The surface this binder covers runs from a loop and a short helix onto neighbouring strands of 8-oxo-dGTP diphosphatase from Prevotellaceae. The binder, a 65-residue minibinder, lays two helices across it.

Target sequence: MKTIKVVAAVVTRDGKYLCMQRCRSRESYNSERWEFPGGKVEKDESDHQALIREIKEELDWNIYVGRKIATITHSYSDLTIELTAYWCKGGDEEFTMLEHLDAKWLAADELNSLKWTDADKKIVARILQDSITVTP

Starting binder: MSVEEELRQLADEILEAAIAMIEVKEKYISKGKLKDPNEIKELNKVIDQFIEIPNELFFLLDELR

All structures and effects here are computed, not measured, with each outcome reflecting how a prediction model rates the interface. Each round makes one swap in the incumbent, the best binder so far.

## Round 1: Arg8Glu

What does reversing a charge with Arg8Glu do? Computed binding goes down. Arg8, on the binder's first helix, only grazes the target's Tyr64 and Asp92, and the glutamate variant cannot be placed reliably. Repulsion from Asp92 is a plausible cause, and arginine stays.

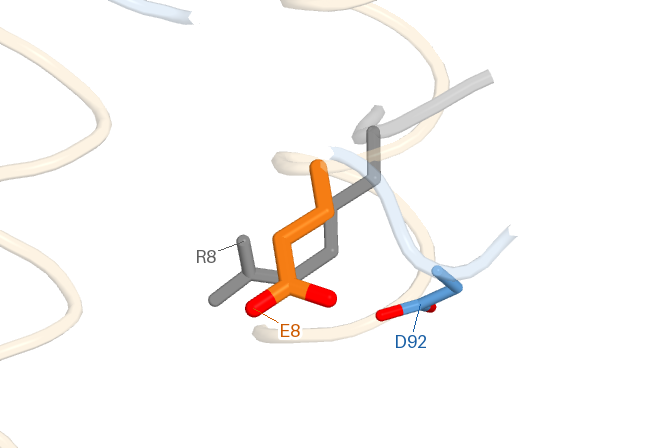
Arg8Glu near the target's Asp92, with the old side chain gray, the new one orange and target residues blue. Here and below, any dashes link polar atoms that lie close in one sampled model; the text counts only contacts that most of the models share.

## Round 2: Phe59Tyr

Does adding a hydroxyl with Phe59Tyr matter? The ranking hardly moves, so phenylalanine stays. Phe59, on the second helix, rests against the target's Tyr64, Val65, Gly66 and Lys89. Tyrosine holds no lasting contact, but new packing elsewhere, including binder Ile51 against target Val65, may compensate.

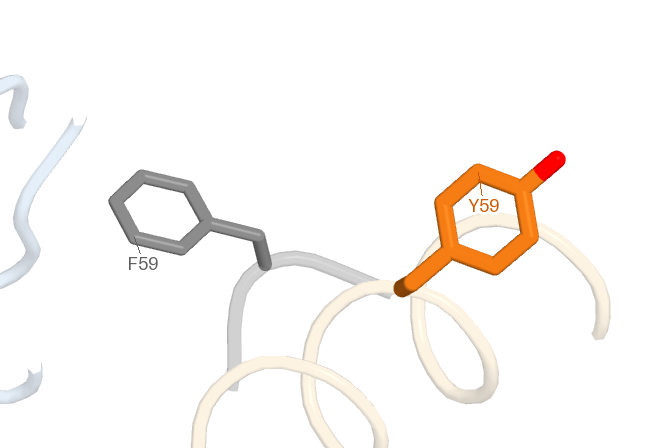
Phe59Tyr, with the old binder overlaid on the new pose.

## Round 3: Ile47Met

How does Ile47Met fare? It ranks lower and is dropped. Ile47, on the second helix, leans on the target's Gln49, whereas methionine leaves the binder's placement uncertain. Both are hydrophobic, so the stiffer, branched shape of isoleucine may be what counts.

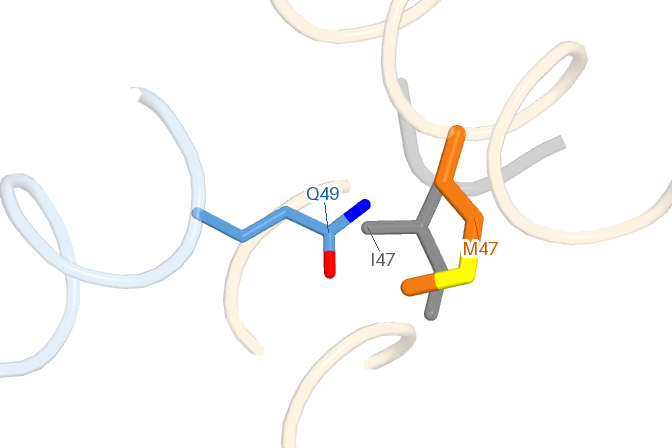
Ile47Met beside the target's Gln49.

## Round 4: Asn44Gln

What happens when Asn44Gln lengthens an amide side chain? The modelled interaction gets weaker. From the second helix, Asn44 hydrogen bonds to the target's Gln49 and Asp44 backbone, while the variant has no dependable pose. One extra carbon probably carries the amide out of line with these partners, and asparagine remains.

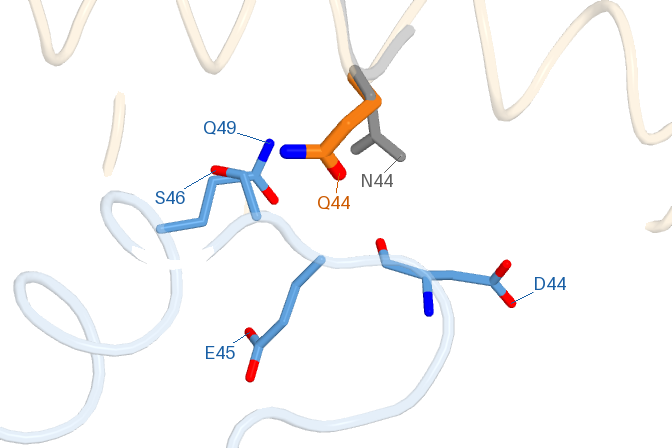
Asn44Gln overlaid on the earlier pose, with the target's Asp44, Glu45, Ser46 and Gln49.

## Round 5: Ile51Lys

And Ile51Lys, midway along the second helix? Computed binding drops sharply, so the swap is discarded. Ile51 nestles against Gln49 and Ile52 on the target's helix, and with lysine no convincing arrangement emerges. The likely cost is pushing a charge into a packed spot, away from the water that stabilises it.

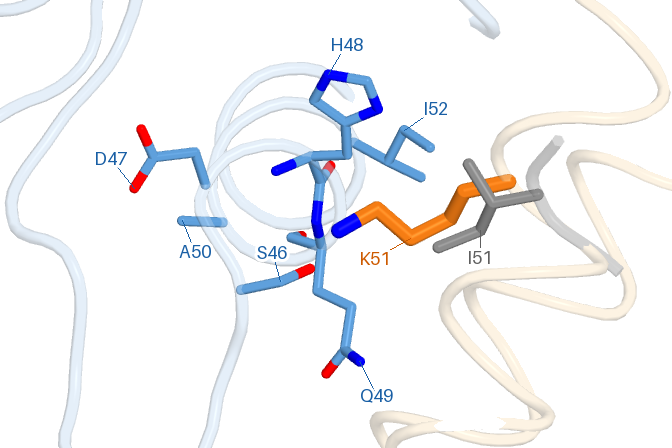
Ile51Lys overlaid on the earlier pose, with target residues including His48, Gln49 and Ile52.

## Round 6: Asn55Ala

What comes of trimming a side chain with Asn55Ala? The design ranks far higher and becomes the incumbent. Asn55, on the second helix, sits against the target's Tyr64 and Val65 and hydrogen bonds to the Val65 backbone. Alanine gives up that bond but touches both residues still.

Elsewhere, binder Phe59 gains contact with target Trp87, and binder Glu52 with target His48, while a salt bridge from binder Glu16 to target Lys56 disappears. A small residue that favors helices may let the binder settle better against the strand, which could be worth more than a hydrogen bond.

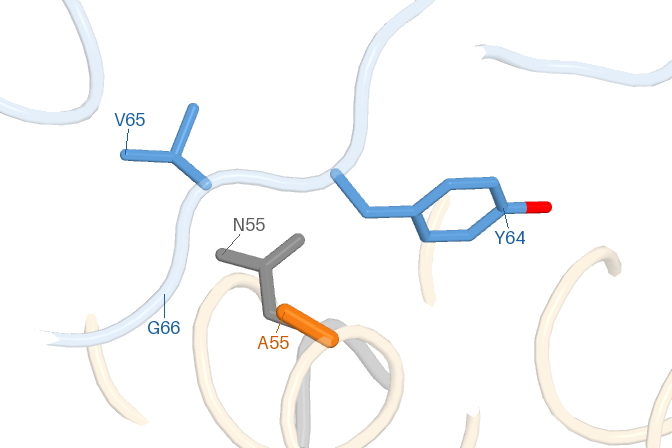
Asn55Ala by the target's Tyr64, Val65 and Gly66, with the old binder overlaid on the new pose.

## Round 7: Phe59Ser

How does the new incumbent respond to Phe59Ser? Its modelled interaction gets much weaker. Phe59 now lies across the target's Trp87, Cys88 and Lys89, and the serine variant finds no clear position. A small polar group presumably cannot cover this patch, so the ring is retained.

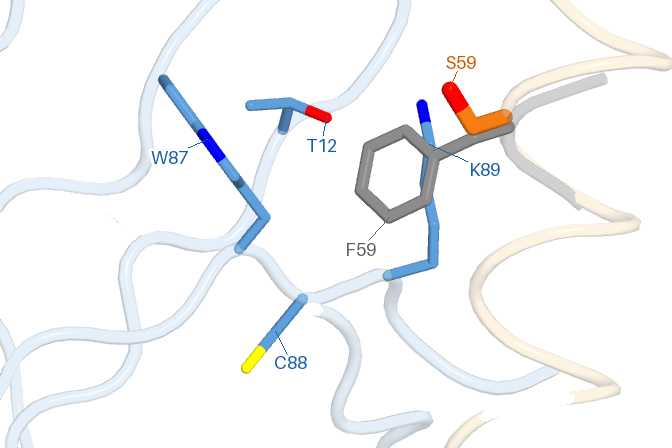
Phe59Ser overlaid on the earlier pose, with the target's Thr12, Trp87, Cys88 and Lys89.

## Round 8: Asp12Lys

What about Asp12Lys, on the first helix? Computed binding goes up, and the swap carries forward. Aspartate only brushes the target's Tyr64, and lysine brushes both Tyr64 and Asp92. Such faint contacts explain little, though removing a negative charge near the target's acidic loop may help.

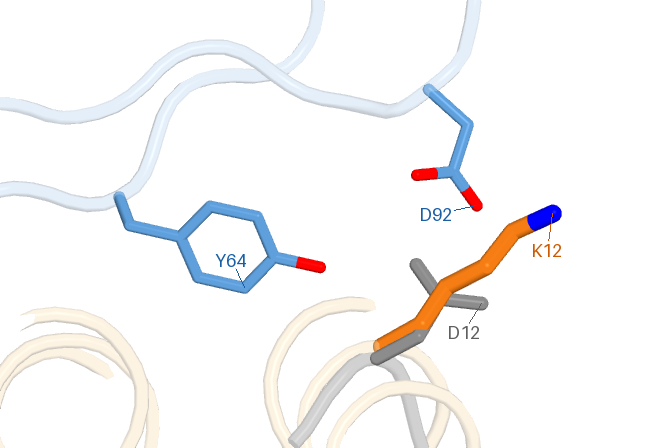
Asp12Lys near the target's Tyr64 and Asp92.

## Round 9: Phe59Val

Where does a smaller hydrophobic residue, Phe59Val, place the design? It ranks lower, leaving the incumbent in place. Valine keeps none of the ring's steady contacts with the target's Trp87, Cys88 and Lys89. Being nonpolar seems insufficient without the reach to meet that surface.

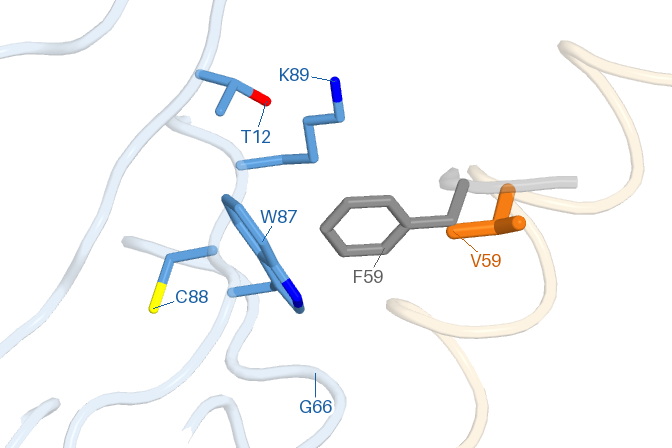
Phe59Val with target residues including Trp87, Cys88 and Lys89.

## Round 10: Ile40Lys

Does Ile40Lys, early in the second helix, make a difference? It is predicted to be harmless but no better, and is not kept. Isoleucine touches the target's Asp44, and lysine preserves that contact while adding a salt bridge. Charge pairs on a surface often yield little because water competes for both partners, which may apply here.

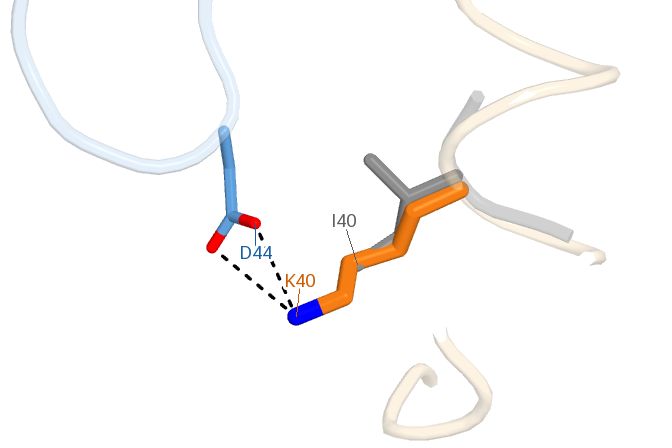
Ile40Lys beside the target's Asp44.

## Round 11: Lys25Phe

What follows when Lys25Phe puts a ring on the first helix? The swap is predicted to be harmful, so lysine stays. Lys25 donates hydrogen bonds to the target's Gln49 and Asp44 backbone. The phenyl ring can make neither and finds no stable partner, and binder Asp48 also loses its bond to Gln49. This corner appears to depend on a connected polar network.

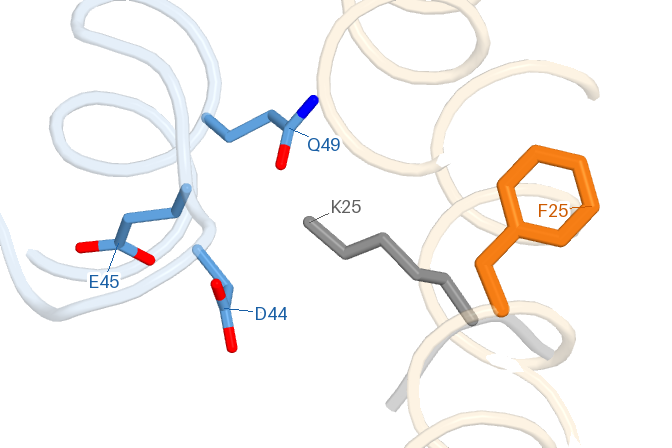
Lys25Phe with the target's Asp44, Glu45 and Gln49.

## Round 12: Lys12Gln

What does removing a positive charge with Lys12Gln do? Computed binding holds about level, and the incumbent keeps lysine. Both side chains just skim the target's Tyr64 and Asp92. Since a neutral residue does as well, the gain in round 8 probably owes more to losing aspartate than to adding a positive charge.

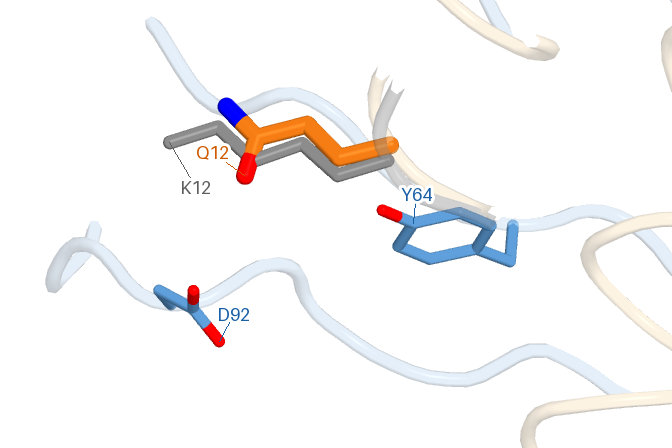
Lys12Gln near the target's Tyr64 and Asp92.

## Round 13: Phe59Asn

How does Phe59Asn compare? It ranks far lower and is set aside. Where phenylalanine covers the target's Trp87, Cys88 and Lys89, asparagine scarcely reaches Lys89. A new contact between binder Asp48 and target His48 evidently cannot offset the lost packing.

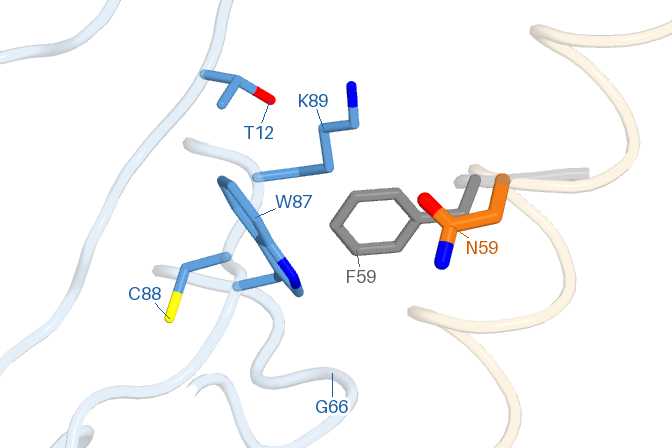
Phe59Asn with target residues including Trp87, Cys88 and Lys89.

## Round 14: Glu56Gln

What is the effect of neutralising a second-helix acid with Glu56Gln? The modelled interaction is essentially unchanged, and glutamate stays. Glu56 has only a glancing contact with the target's Arg67, and glutamine has nothing persistent, suggesting that this charge pair contributes little.

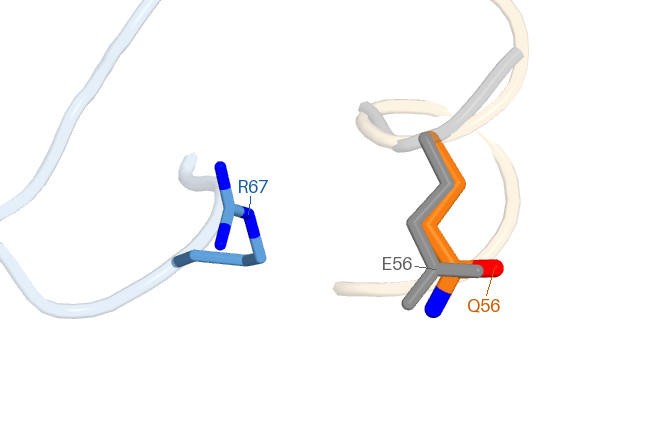
Glu56Gln near the target's Arg67.

## Round 15: Asp48Gln

And Asp48Gln, on the same helix? Computed binding goes down, so aspartate remains. Asp48 hydrogen bonds to the target's Ser46 and Gln49. Glutamine keeps Ser46 but trades Gln49 for the target's His48, which loses its own bond to binder Glu52. The shorter, charged side chain seems a better match for the start of the target's helix.

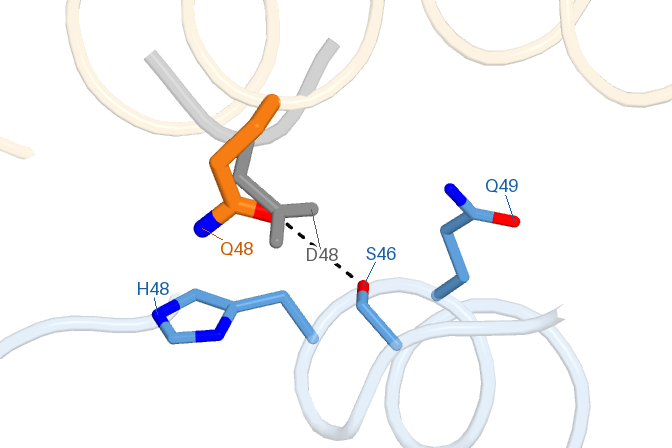
Asp48Gln with the target's Ser46, His48 and Gln49.

## Round 16: Glu56Lys

What does a full charge reversal, Glu56Lys, bring? The design ranks about the same and is not adopted. The faint touch on the target's Arg67 disappears, and packing elsewhere shows both gains and losses. With negative, neutral and positive residues faring alike, binder position 56 looks indifferent to charge.

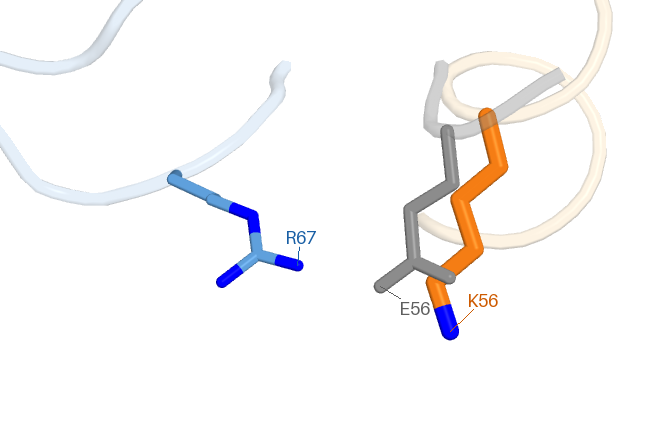
Glu56Lys near the target's Arg67.

## Round 17: Phe59Asp

How does trading a ring for an acid, Phe59Asp, turn out? The modelled interaction gets weaker, and the incumbent stands. Aspartate forms a salt bridge with the target's Arg67 but abandons its Trp87, Cys88 and Lys89, and binder Ala55 loses contact with target Val65. The bridge may explain why the penalty is milder than with serine or asparagine.

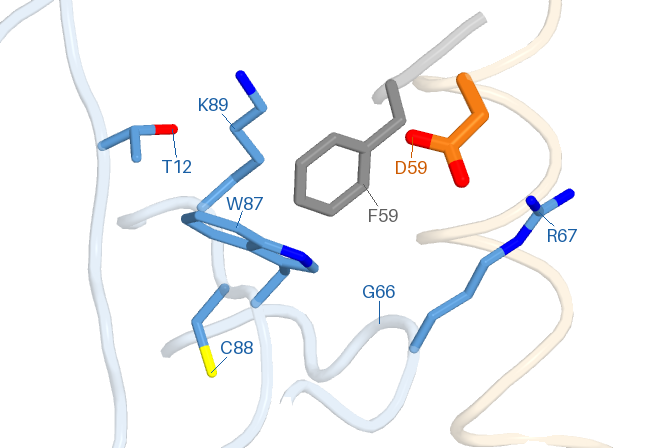
Phe59Asp with target residues including Arg67, Trp87, Cys88 and Lys89.

## Round 18: Phe58Val

What about shrinking the neighbouring ring with Phe58Val? The swap is predicted to be helpful and joins the incumbent. Valine meets the target's Tyr64 and Lys89, just as phenylalanine does. On the binder's first helix, Ala11 now rests against Tyr64 and Lys12 gains a backbone hydrogen bond with it, although binder Ile51 loses contact with target Val65. Less bulk may let both helices fit around the tyrosine more comfortably.

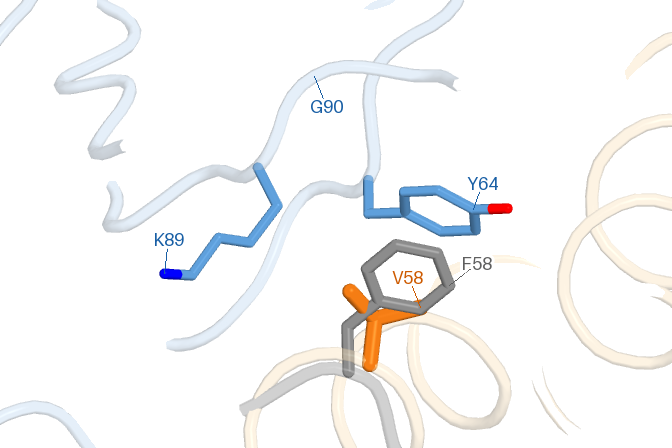
Phe58Val with the target's Tyr64, Lys89 and Gly90.

## What the predictions favor

The best design overall combines Asp12Lys, Asn55Ala and Phe58Val. It ranks far higher than the start, and its interface is predicted with confidence.

Final binder: MSVEEELRQLAKEILEAAIAMIEVKEKYISKGKLKDPNEIKELNKVIDQFIEIPAELVFLLDELR

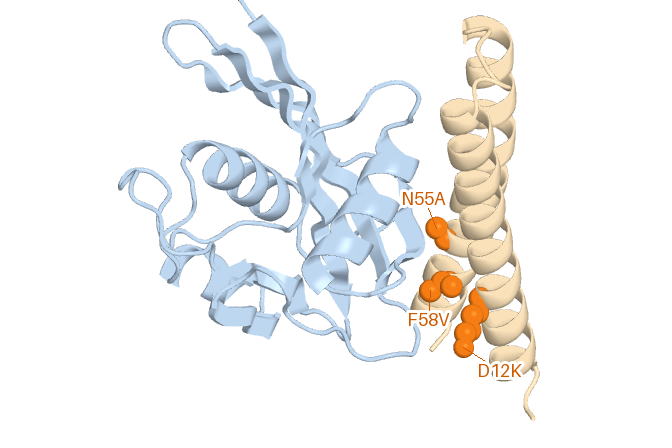
The final complex, with the target pale blue, the binder pale orange and the side chains that differ from the start as orange spheres.

Along the target's strands, the predictions favor carefully sized nonpolar side chains: alanine at binder position 55 and valine at 58 against the target's Tyr64, and a large aromatic at 59 over its Trp87, Cys88 and Lys89. Tyrosine matches phenylalanine at 59 in the starting design, while every smaller replacement tried ranks lower.

Around the target's Asp44, Ser46 and Gln49, they favor the hydrogen bonds of binder Lys25, Asn44 and Asp48, with the branched Ile47 and Ile51 packed against the target's helix. Lengthening the binder's side chain at 44 or 48, or placing a phenyl ring at 25 or methionine at 47, is predicted to be harmful, and lysine at 51 especially so. Acids are disfavored at binder positions 8 and 12, near the target's Asp92, whereas positions 40 and 56 tolerate the charge changes tried.